# Nanobody variants against a putative acyltransferase from Bacilli

Target, the putative acyltransferase: MEDYLERGQVFALFDQDGTAELIGVYVLLKTRPGTMELVNLAIREEFRRKGYGKRLIKDALTRSKQAGIRTLEVGTANSSLGPLELYLKCGFRMTHLDLDFFRRHYPEPIFENEVECRDMVRLKHDL

Starting nanobody, numbered sequentially along the chain: EVQLVESGGGLVQPGRSLTLSCAASGFNYPLYFMGWYRQAPGKQRELVAAIIEQVLYYADSVKGRFTISRDNAKNSIYLQMNSLRPEDTALYYCALMLLRIKHGSMNSKKYWGQGTQVTVSS

Folding the sequences together gives this model.
């Protein structure tokens, strides 16, 4: 059960062509004055690698700016190279590593593509 | 076990209103989609309206006439259908997806109700 659903706002993208299916979701969470975090960005498996991830990130940036937010933050695992590339292409800058984040918050090691999901890479986008 | 029970369909004259309801049970998951699909004779099933938390979706053909709402206490959704037209005639289905997110990807399985018929005719 994810804590962010009680404090965050959920946003969704629906396919406008075909049968009008849900494509993906993301959550914006206000963390401090002037700053939001983009959490839980996800695309349904059948819609991946079609540019929707970039579209969702750009929507989040636009929405945050319209809400008067000056900084949008995001974190991704050290093992998640696709998401990292995507955030960088959308203008996010890496700020620091939260070392051993996943070992502290999860009872067992998590692996992605044979790489341990261990550290949280923190990024921000000034608006 | 997930169960979806629909009600509220019927025969009405053009311009009148109906309210569909769907009671959902048998799940405990924090992020889920619920929505209404419809299938008219000879046509493909189409999404009409949906709700995910505070996010609402409406097909263009029903915007301004239909309103989806949720009663969290009863774990139910409703579709208020106003200004009904013969083209709204269809079998209406309630649908649920439990949105299971894993590493930026989302796997979701749809559960369907049995359908409730809406017929709009003189």
């Amino acid at each position: 059960m994810e804590d962010y659903l009680e404090r965050g706002q959920v946003f969704a993208l629906f396919d406008q062509d075909g049968t009008a299916e849900l494509i993906g979701v993301y959550v914006l969470l206000k963390t401090r004055p002037g700053t939001m975090e983009l959490v839980n960005l996800a695309i349904r498996e059948e819609f991946r690698r079609k540019g929707y991830g970039k579209r969702l990130i750009k929507d989040a940036l636009t929405r945050s700016k319209q809400a008067g937010i000056r900084t949008l933050e995001v974190g991704t695992a050290n093992s998640s190279l696709g998401p990292l590339e995507l955030y960088l292409k959308c203008g996010f800058r890496m700020t620091h590593l939260d070392l051993d984040f996943f070992r502290r918050h999860y009872p067992e090691p998590i692996f992605e593509n044979e790489v341990e999901c261990r550290d949280m890479v923190r990024l921000k986008h000034d608006l | 076990e997930v169960q979806l029970v629909e009600s509220g369909g019927g025969l009405v004259q053009p311009g009148r209103s109906l309210t569909l309801s769907c009671a959902a049970s048998g799940f405990n998951y924090p992020l889920y989609f619920m929505g209404w699909y419809r299938q008219a004779p000879g046509k493909q099933r189409e999404l009409v309206a949906a709700i995910i938390e505070q996010v609402l979706y409406y097909a263009d053909s029903v915007k301004g006439r239909f309103t989806i709402s949720r009663d969290n206490a009863k774990n139910s959704i409703y579709l208020q259908m106003n200004s009904l037209r013969p083209e709204d005639t269809a079998l209406y289905y309630c649908a649920l997806m439990l949105l299971r997110i894993k590493h930026g990807s989302m796997n979701s399985k749809k559960y369907w109700g049995q359908g409730t018929q809406v017929t709009v005719s003189s």

All structures and binding effects here are computational predictions; none is measured experimentally.

## Tyrosine 57 to glycine

Once the binder's tyrosine 57 becomes glycine, predicted affinity is lower. Tyr57, in CDR2, rests against the target's Phe14 and Ala20. Glycine has no side chain to cover them, which may explain why this candidate has no reliable bound model. The starting design remains the baseline.

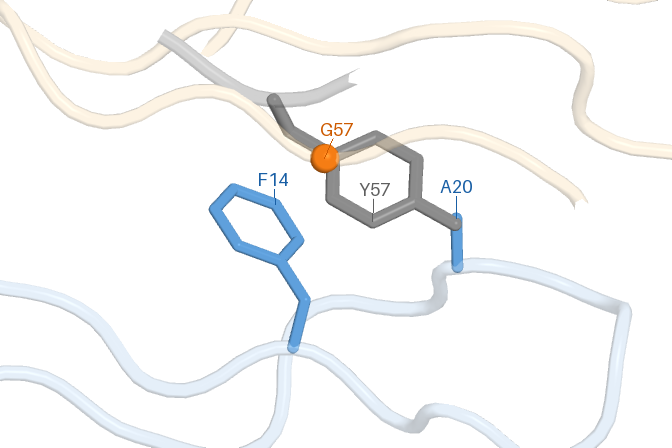
Tyrosine 57 to glycine, with the old side chain gray, the new residue orange, and target Phe14 and Ala20 blue. In every panel, a dashed line is a polar contact in that particular model; the text counts only contacts that most of the models share.

## Glutamate 53 to methionine, tyrosine 57 to isoleucine, glycine 104 to isoleucine

This triple mutation is classed as strongly affinity-reducing in the prediction. In the baseline, CDR2's Glu53 touches target Val10, Tyr57 covers target Phe14 and Ala20, and CDR3's Gly104 forms a backbone hydrogen bond with target Ile43. The candidate cannot be placed with confidence, and no single mutation can be blamed. All three are dropped.

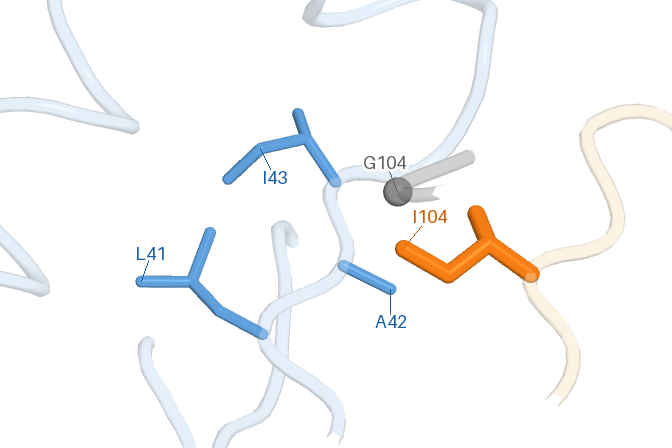
Glycine 104 to isoleucine, overlaid on the earlier pose beside target Leu41, Ala42 and Ile43.

## Methionine 106 to isoleucine

Here methionine 106 in CDR3 becomes isoleucine, and predicted binding is enhanced. Both residues hydrogen-bond backbone to backbone with target Ile43 and Glu45, and both lie against target Ile43 and Arg44. Isoleucine trades a contact with target Gly24 for one with Ala42. Its beta-branched side chain favors an extended backbone, which may suit pairing along this target strand.

Elsewhere, binder Phe33 reaches target Leu22 and binder Tyr37 gains a hydrogen bond to target Glu21, while binder Ser105 loses its packing against target Arg48. Ile106 enters the baseline.

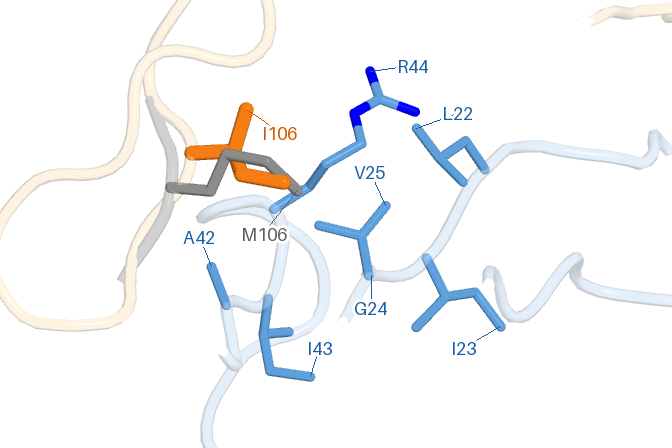
Methionine 106 to isoleucine, with target Gly24, Ala42, Ile43 and Arg44.

## Tyrosine 57 to leucine

With leucine in place of the binder's tyrosine 57, affinity is expected to be much lower. No dependable pose emerges. Although the target's Phe14 and Ala20 are nonpolar, a branched hydrocarbon apparently cannot stand in for the flat ring that covers them. Tyr57 stays.

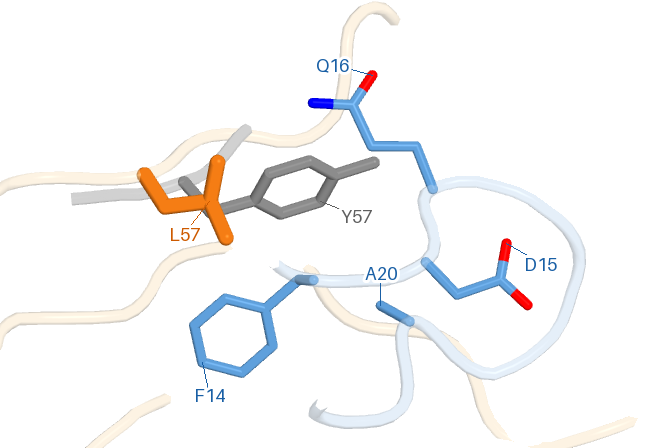
Tyrosine 57 to leucine, near target Phe14, Asp15, Gln16 and Ala20.

## Methionine 97 to glycine

The prediction classes methionine 97 to glycine as strongly affinity-reducing. Met97, in CDR3, lies against target Leu22 and Arg44. Glycine removes that side chain and may loosen the base of the loop, though the candidate's placement is too uncertain to confirm this. The baseline keeps Met97.

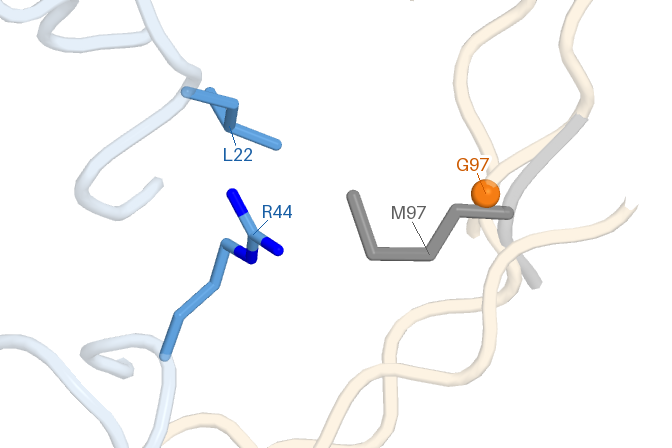
Methionine 97 to glycine, overlaid on the earlier pose with target Leu22 and Arg44.

## Glutamate 53 to aspartate

This candidate changes glutamate 53 in CDR2 to aspartate, and modelled binding is essentially unaffected. Both residues touch target Val10 and carry the same charge, so the extra methylene seems to matter little. The mutation is not carried forward.

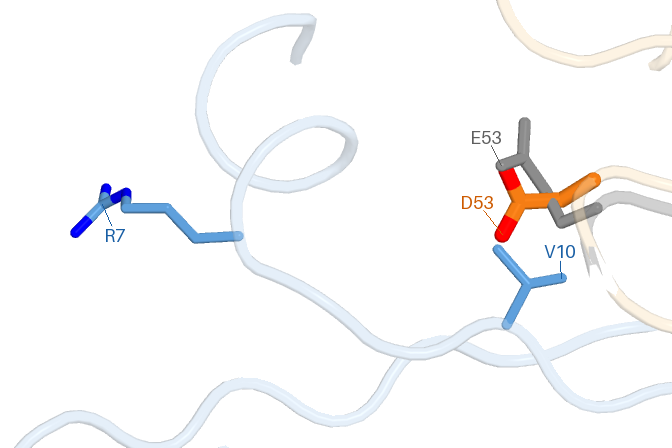
Glutamate 53 to aspartate, beside target Arg7 and Val10.

## Leucine 31 to phenylalanine, methionine 97 to tyrosine, asparagine 107 to lysine

Once these three mutations are in the sequence, predicted affinity is far lower. In the baseline, CDR1's Leu31 meets target Val10; in CDR3, Met97 meets target Leu22 and Arg44, and Asn107 meets target Glu45. Lysine might complement that glutamate, while two new rings might crowd the interface. Their effects cannot be separated, and no trustworthy pose is available. None is kept.

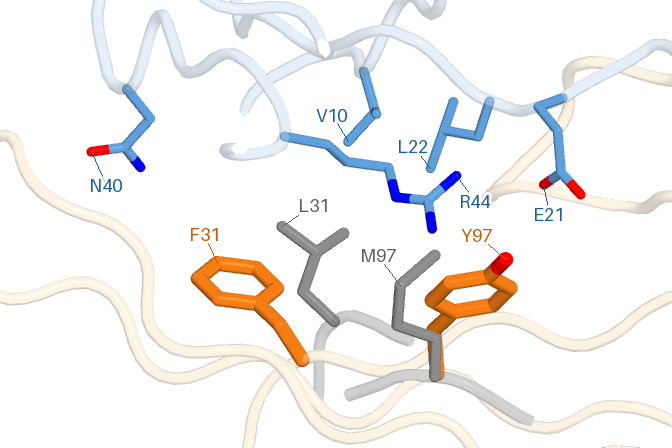
Methionine 97 to tyrosine and leucine 31 to phenylalanine, overlaid on the earlier pose near target Val10, Leu22 and Arg44.

## Leucine 31 to arginine

Leucine 31 to arginine is computed to be strongly affinity-reducing. The binder's Leu31 makes a nonpolar contact with target Val10, which offers nothing to compensate a charged group. That mismatch is a plausible cause, although the candidate's binding mode is unresolved. Leu31 stays.

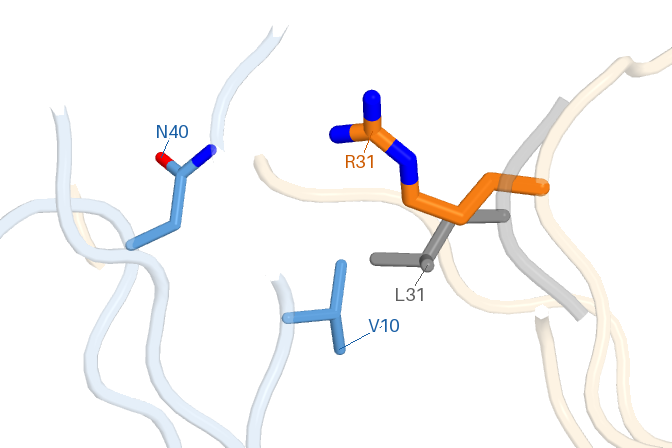
Leucine 31 to arginine, overlaid on the earlier pose with target Val10 and Asn40.

## Glycine 104 to isoleucine

Here glycine 104 to isoleucine is examined alone, and predicted binding is about the same. This CDR3 position keeps its backbone bond with target Ile43, loses one to target Arg48, and gains contact with target Pro83. Binder Val55 and His103 also pick up target Val10 and Glu112, respectively. The gains and the loss may offset each other.

This tolerance suggests that the mutations at 53 or 57 account for the earlier triple candidate's decline, although the baseline has since changed. Gly104 remains.

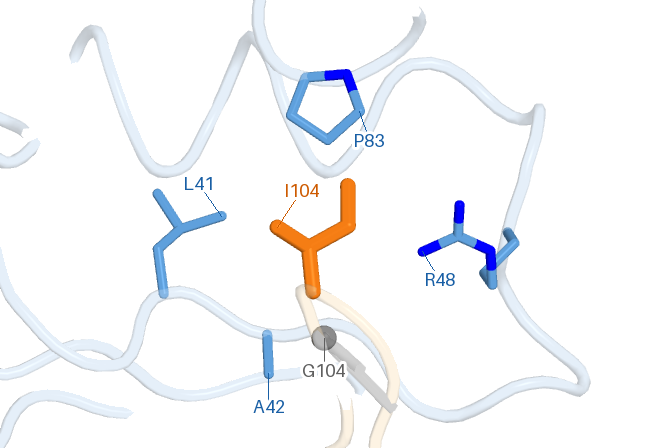
Glycine 104 to isoleucine, among target Leu41, Ala42, Arg48 and Pro83.

## Tyrosine 57 to asparagine

Once the binder's tyrosine 57 becomes asparagine, predicted affinity is higher. Asn57 still touches target Phe14, and now hydrogen-bonds to target Gln16 and the backbone of target Ala20. A compact amide that both donates and accepts hydrogen bonds appears to suit this loop, even though binder Leu47 and Ala50 lose contact with target Phe14. Asn57 joins Ile106 in the baseline.

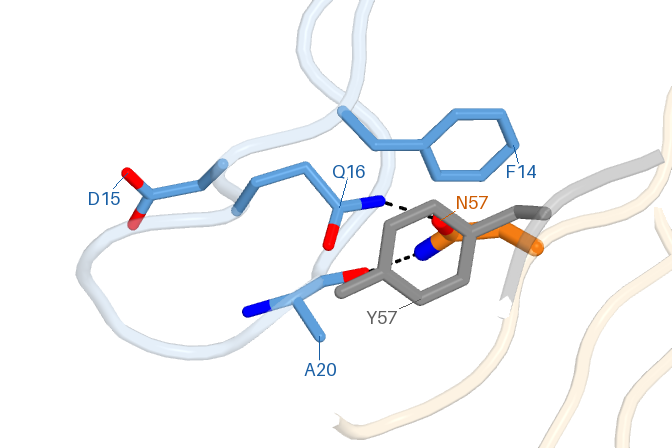
Tyrosine 57 to asparagine, with target Phe14, Asp15, Gln16 and Ala20.

## Glutamate 53 to valine, methionine 97 to leucine, histidine 103 to serine

This combination is predicted to be strongly affinity-reducing. In the baseline, binder Glu53 contacts target Val10 and binder Met97 contacts target Arg44, while CDR3's His103 only grazes target Arg48, Ile110 and Glu112. The candidate yields no convincing complex, and the old contacts do not reveal which mutation matters. The baseline stands.

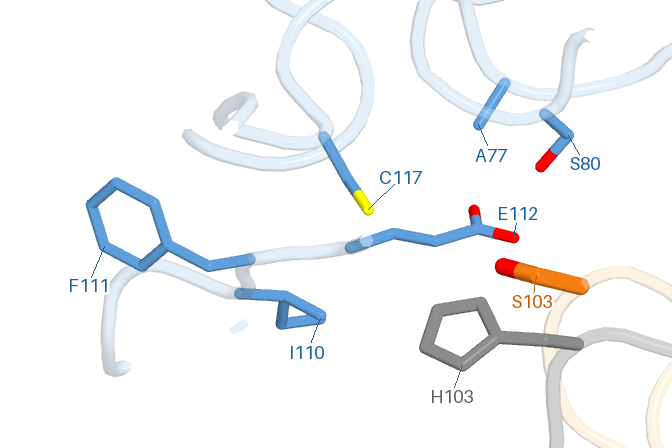
Histidine 103 to serine, overlaid on the earlier pose near target Ile110, Phe111 and Glu112.

## Phenylalanine 33 to leucine, glycine 104 to glutamine, serine 105 to threonine

Here three mutations are examined together, and modelled binding is enhanced. In CDR1, Leu33 touches target Phe14 as well as Leu22, where Phe33 reaches only the latter. In CDR3, Gln104 adds contact with target Pro83 while keeping the backbone bonds to target Ile43 and Arg48; isoleucine here keeps only the first. Thr105 gives up serine's hydrogen bond to target Glu45, retains the one to target Arg48, and nestles against both.

Binder Leu47 and Ile52 also gain contacts with target Glu21 and Val10, respectively. Closer packing may explain the improvement, but the credit belongs to the set. All three enter the baseline.

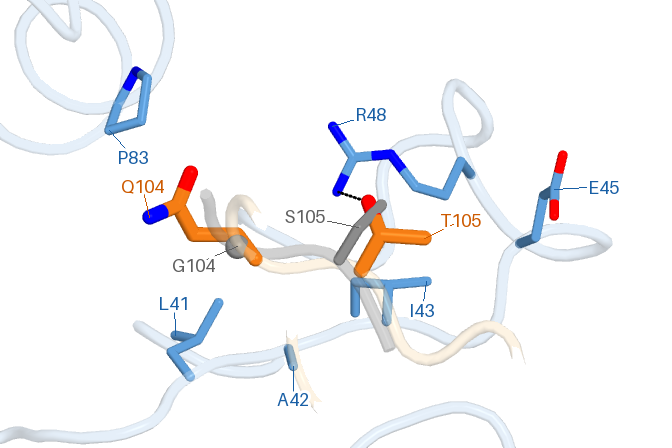
Glycine 104 to glutamine and serine 105 to threonine, with target Ile43, Glu45, Arg48 and Pro83.

## Asparagine 57 to leucine

With the binder's asparagine 57 changed to leucine, expected affinity is much lower. Leucine still touches target Phe14, but its side chain cannot hydrogen-bond to target Gln16 or Ala20. Framework residues Tyr37 and Leu47 also lose their hold on target Glu21. New contacts from binder Ile106 to target Gly24 and Val25 apparently do not compensate. Asn57 stays.

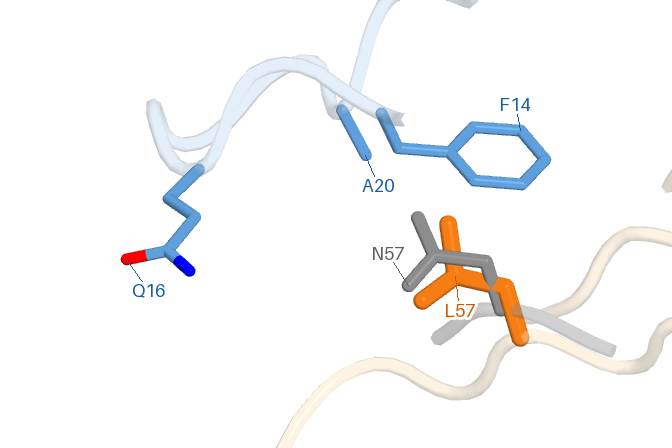
Asparagine 57 to leucine, beside target Phe14, Gln16 and Ala20.

## Valine 55 to phenylalanine, leucine 99 to phenylalanine, glutamine 104 to leucine

The prediction classes this trio as strongly affinity-reducing. In CDR2, Phe55 settles against target Phe11 and Ala12, which valine only brushes. In CDR3, Phe99 keeps target Leu22 and adds target Val25. However, the binder shifts, and Leu104 meets target Phe102 and Met120 in place of glutamine's partners, Ile43, Arg48 and Pro83.

Binder Ile52, Ile101 and Thr105 lose their packing with target Val10, Ala42 and Glu45, respectively. The new nonpolar contacts seem a poor exchange for the hydrogen bonds and packing given up, though no mutation is isolated. The baseline is unchanged.

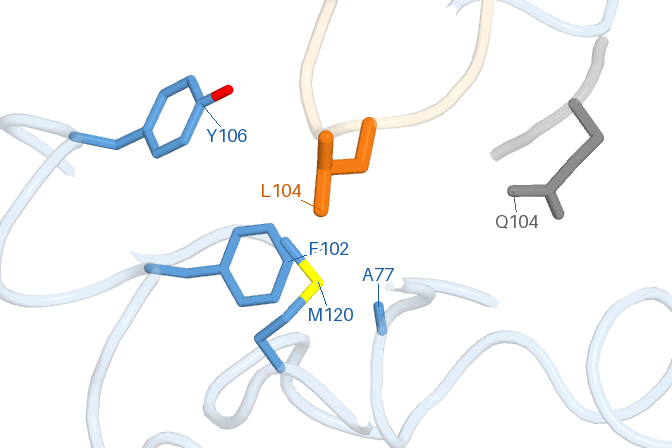
Glutamine 104 to leucine, with the old binder overlaid on the new pose near target Ala77, Phe102, Tyr106 and Met120.

## Asparagine 57 to aspartate

Here the binder's asparagine 57 becomes aspartate, and predicted binding is diminished. Asp57 lies against target Phe14 and Ala20 but makes neither of asparagine's hydrogen bonds. Since the shapes are similar, the missing donor or the added charge is the likely cause. Binder Val55 gains contact with target Ala12 and binder Asp60 forms a backbone bond with target Gly18, while binder Tyr37 loses packing against target Glu21. Asn57 is retained.

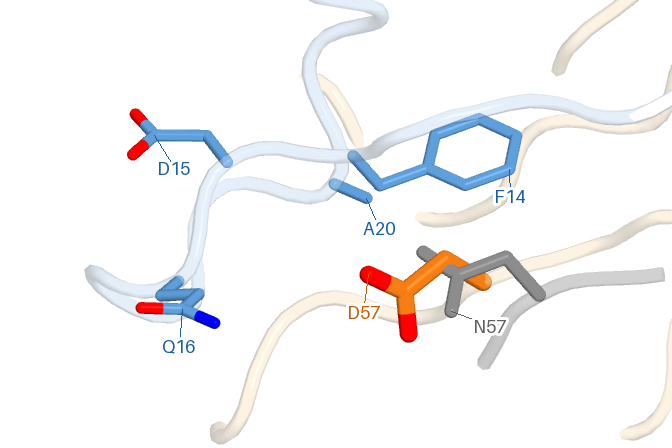
Asparagine 57 to aspartate, near target Phe14, Asp15, Gln16 and Ala20.

## Leu33, Asn57, Gln104, Thr105 and Ile106 together

The best design of the series carries these five mutations and is predicted to bind far better than the start, with a confidently modelled interface.

Its sequence: EVQLVESGGGLVQPGRSLTLSCAASGFNYPLYLMGWYRQAPGKQRELVAAIIEQVLNYADSVKGRFTISRDNAKNSIYLQMNSLRPEDTALYYCALMLLRIKHQTINSKKYWGQGTQVTVSS

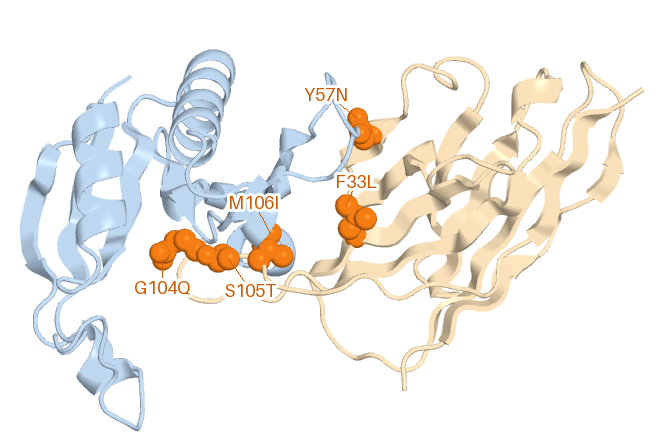
The whole complex, with the target pale blue, the binder pale orange, and side chains that differ from the start as orange spheres.

The predictions favor a CDR3 whose backbone pairs with target Ile43 and Glu45 through positions 104 and 106, with isoleucine preferred to methionine at 106. Binder Gln104 and Thr105 extend the contact toward target Pro83 and Arg48, and are favored as a set with Leu33. At binder position 57, the preference is a small neutral amide that touches target Phe14 while bonding to target Gln16 and Ala20.

Around these anchors, the favored binder keeps nonpolar side chains: Leu31 on target Val10, Leu33 and Leu99 on target Leu22, and Met97 on target Arg44. Its Tyr37 and Lys110 hold target Glu21 through a hydrogen bond and a salt bridge, though neither position is varied here.

The predictions argue against leucine, glycine or aspartate at binder position 57, arginine at 31, glycine at 97, and combinations that pull CDR3 away from the target's Ile43 strand.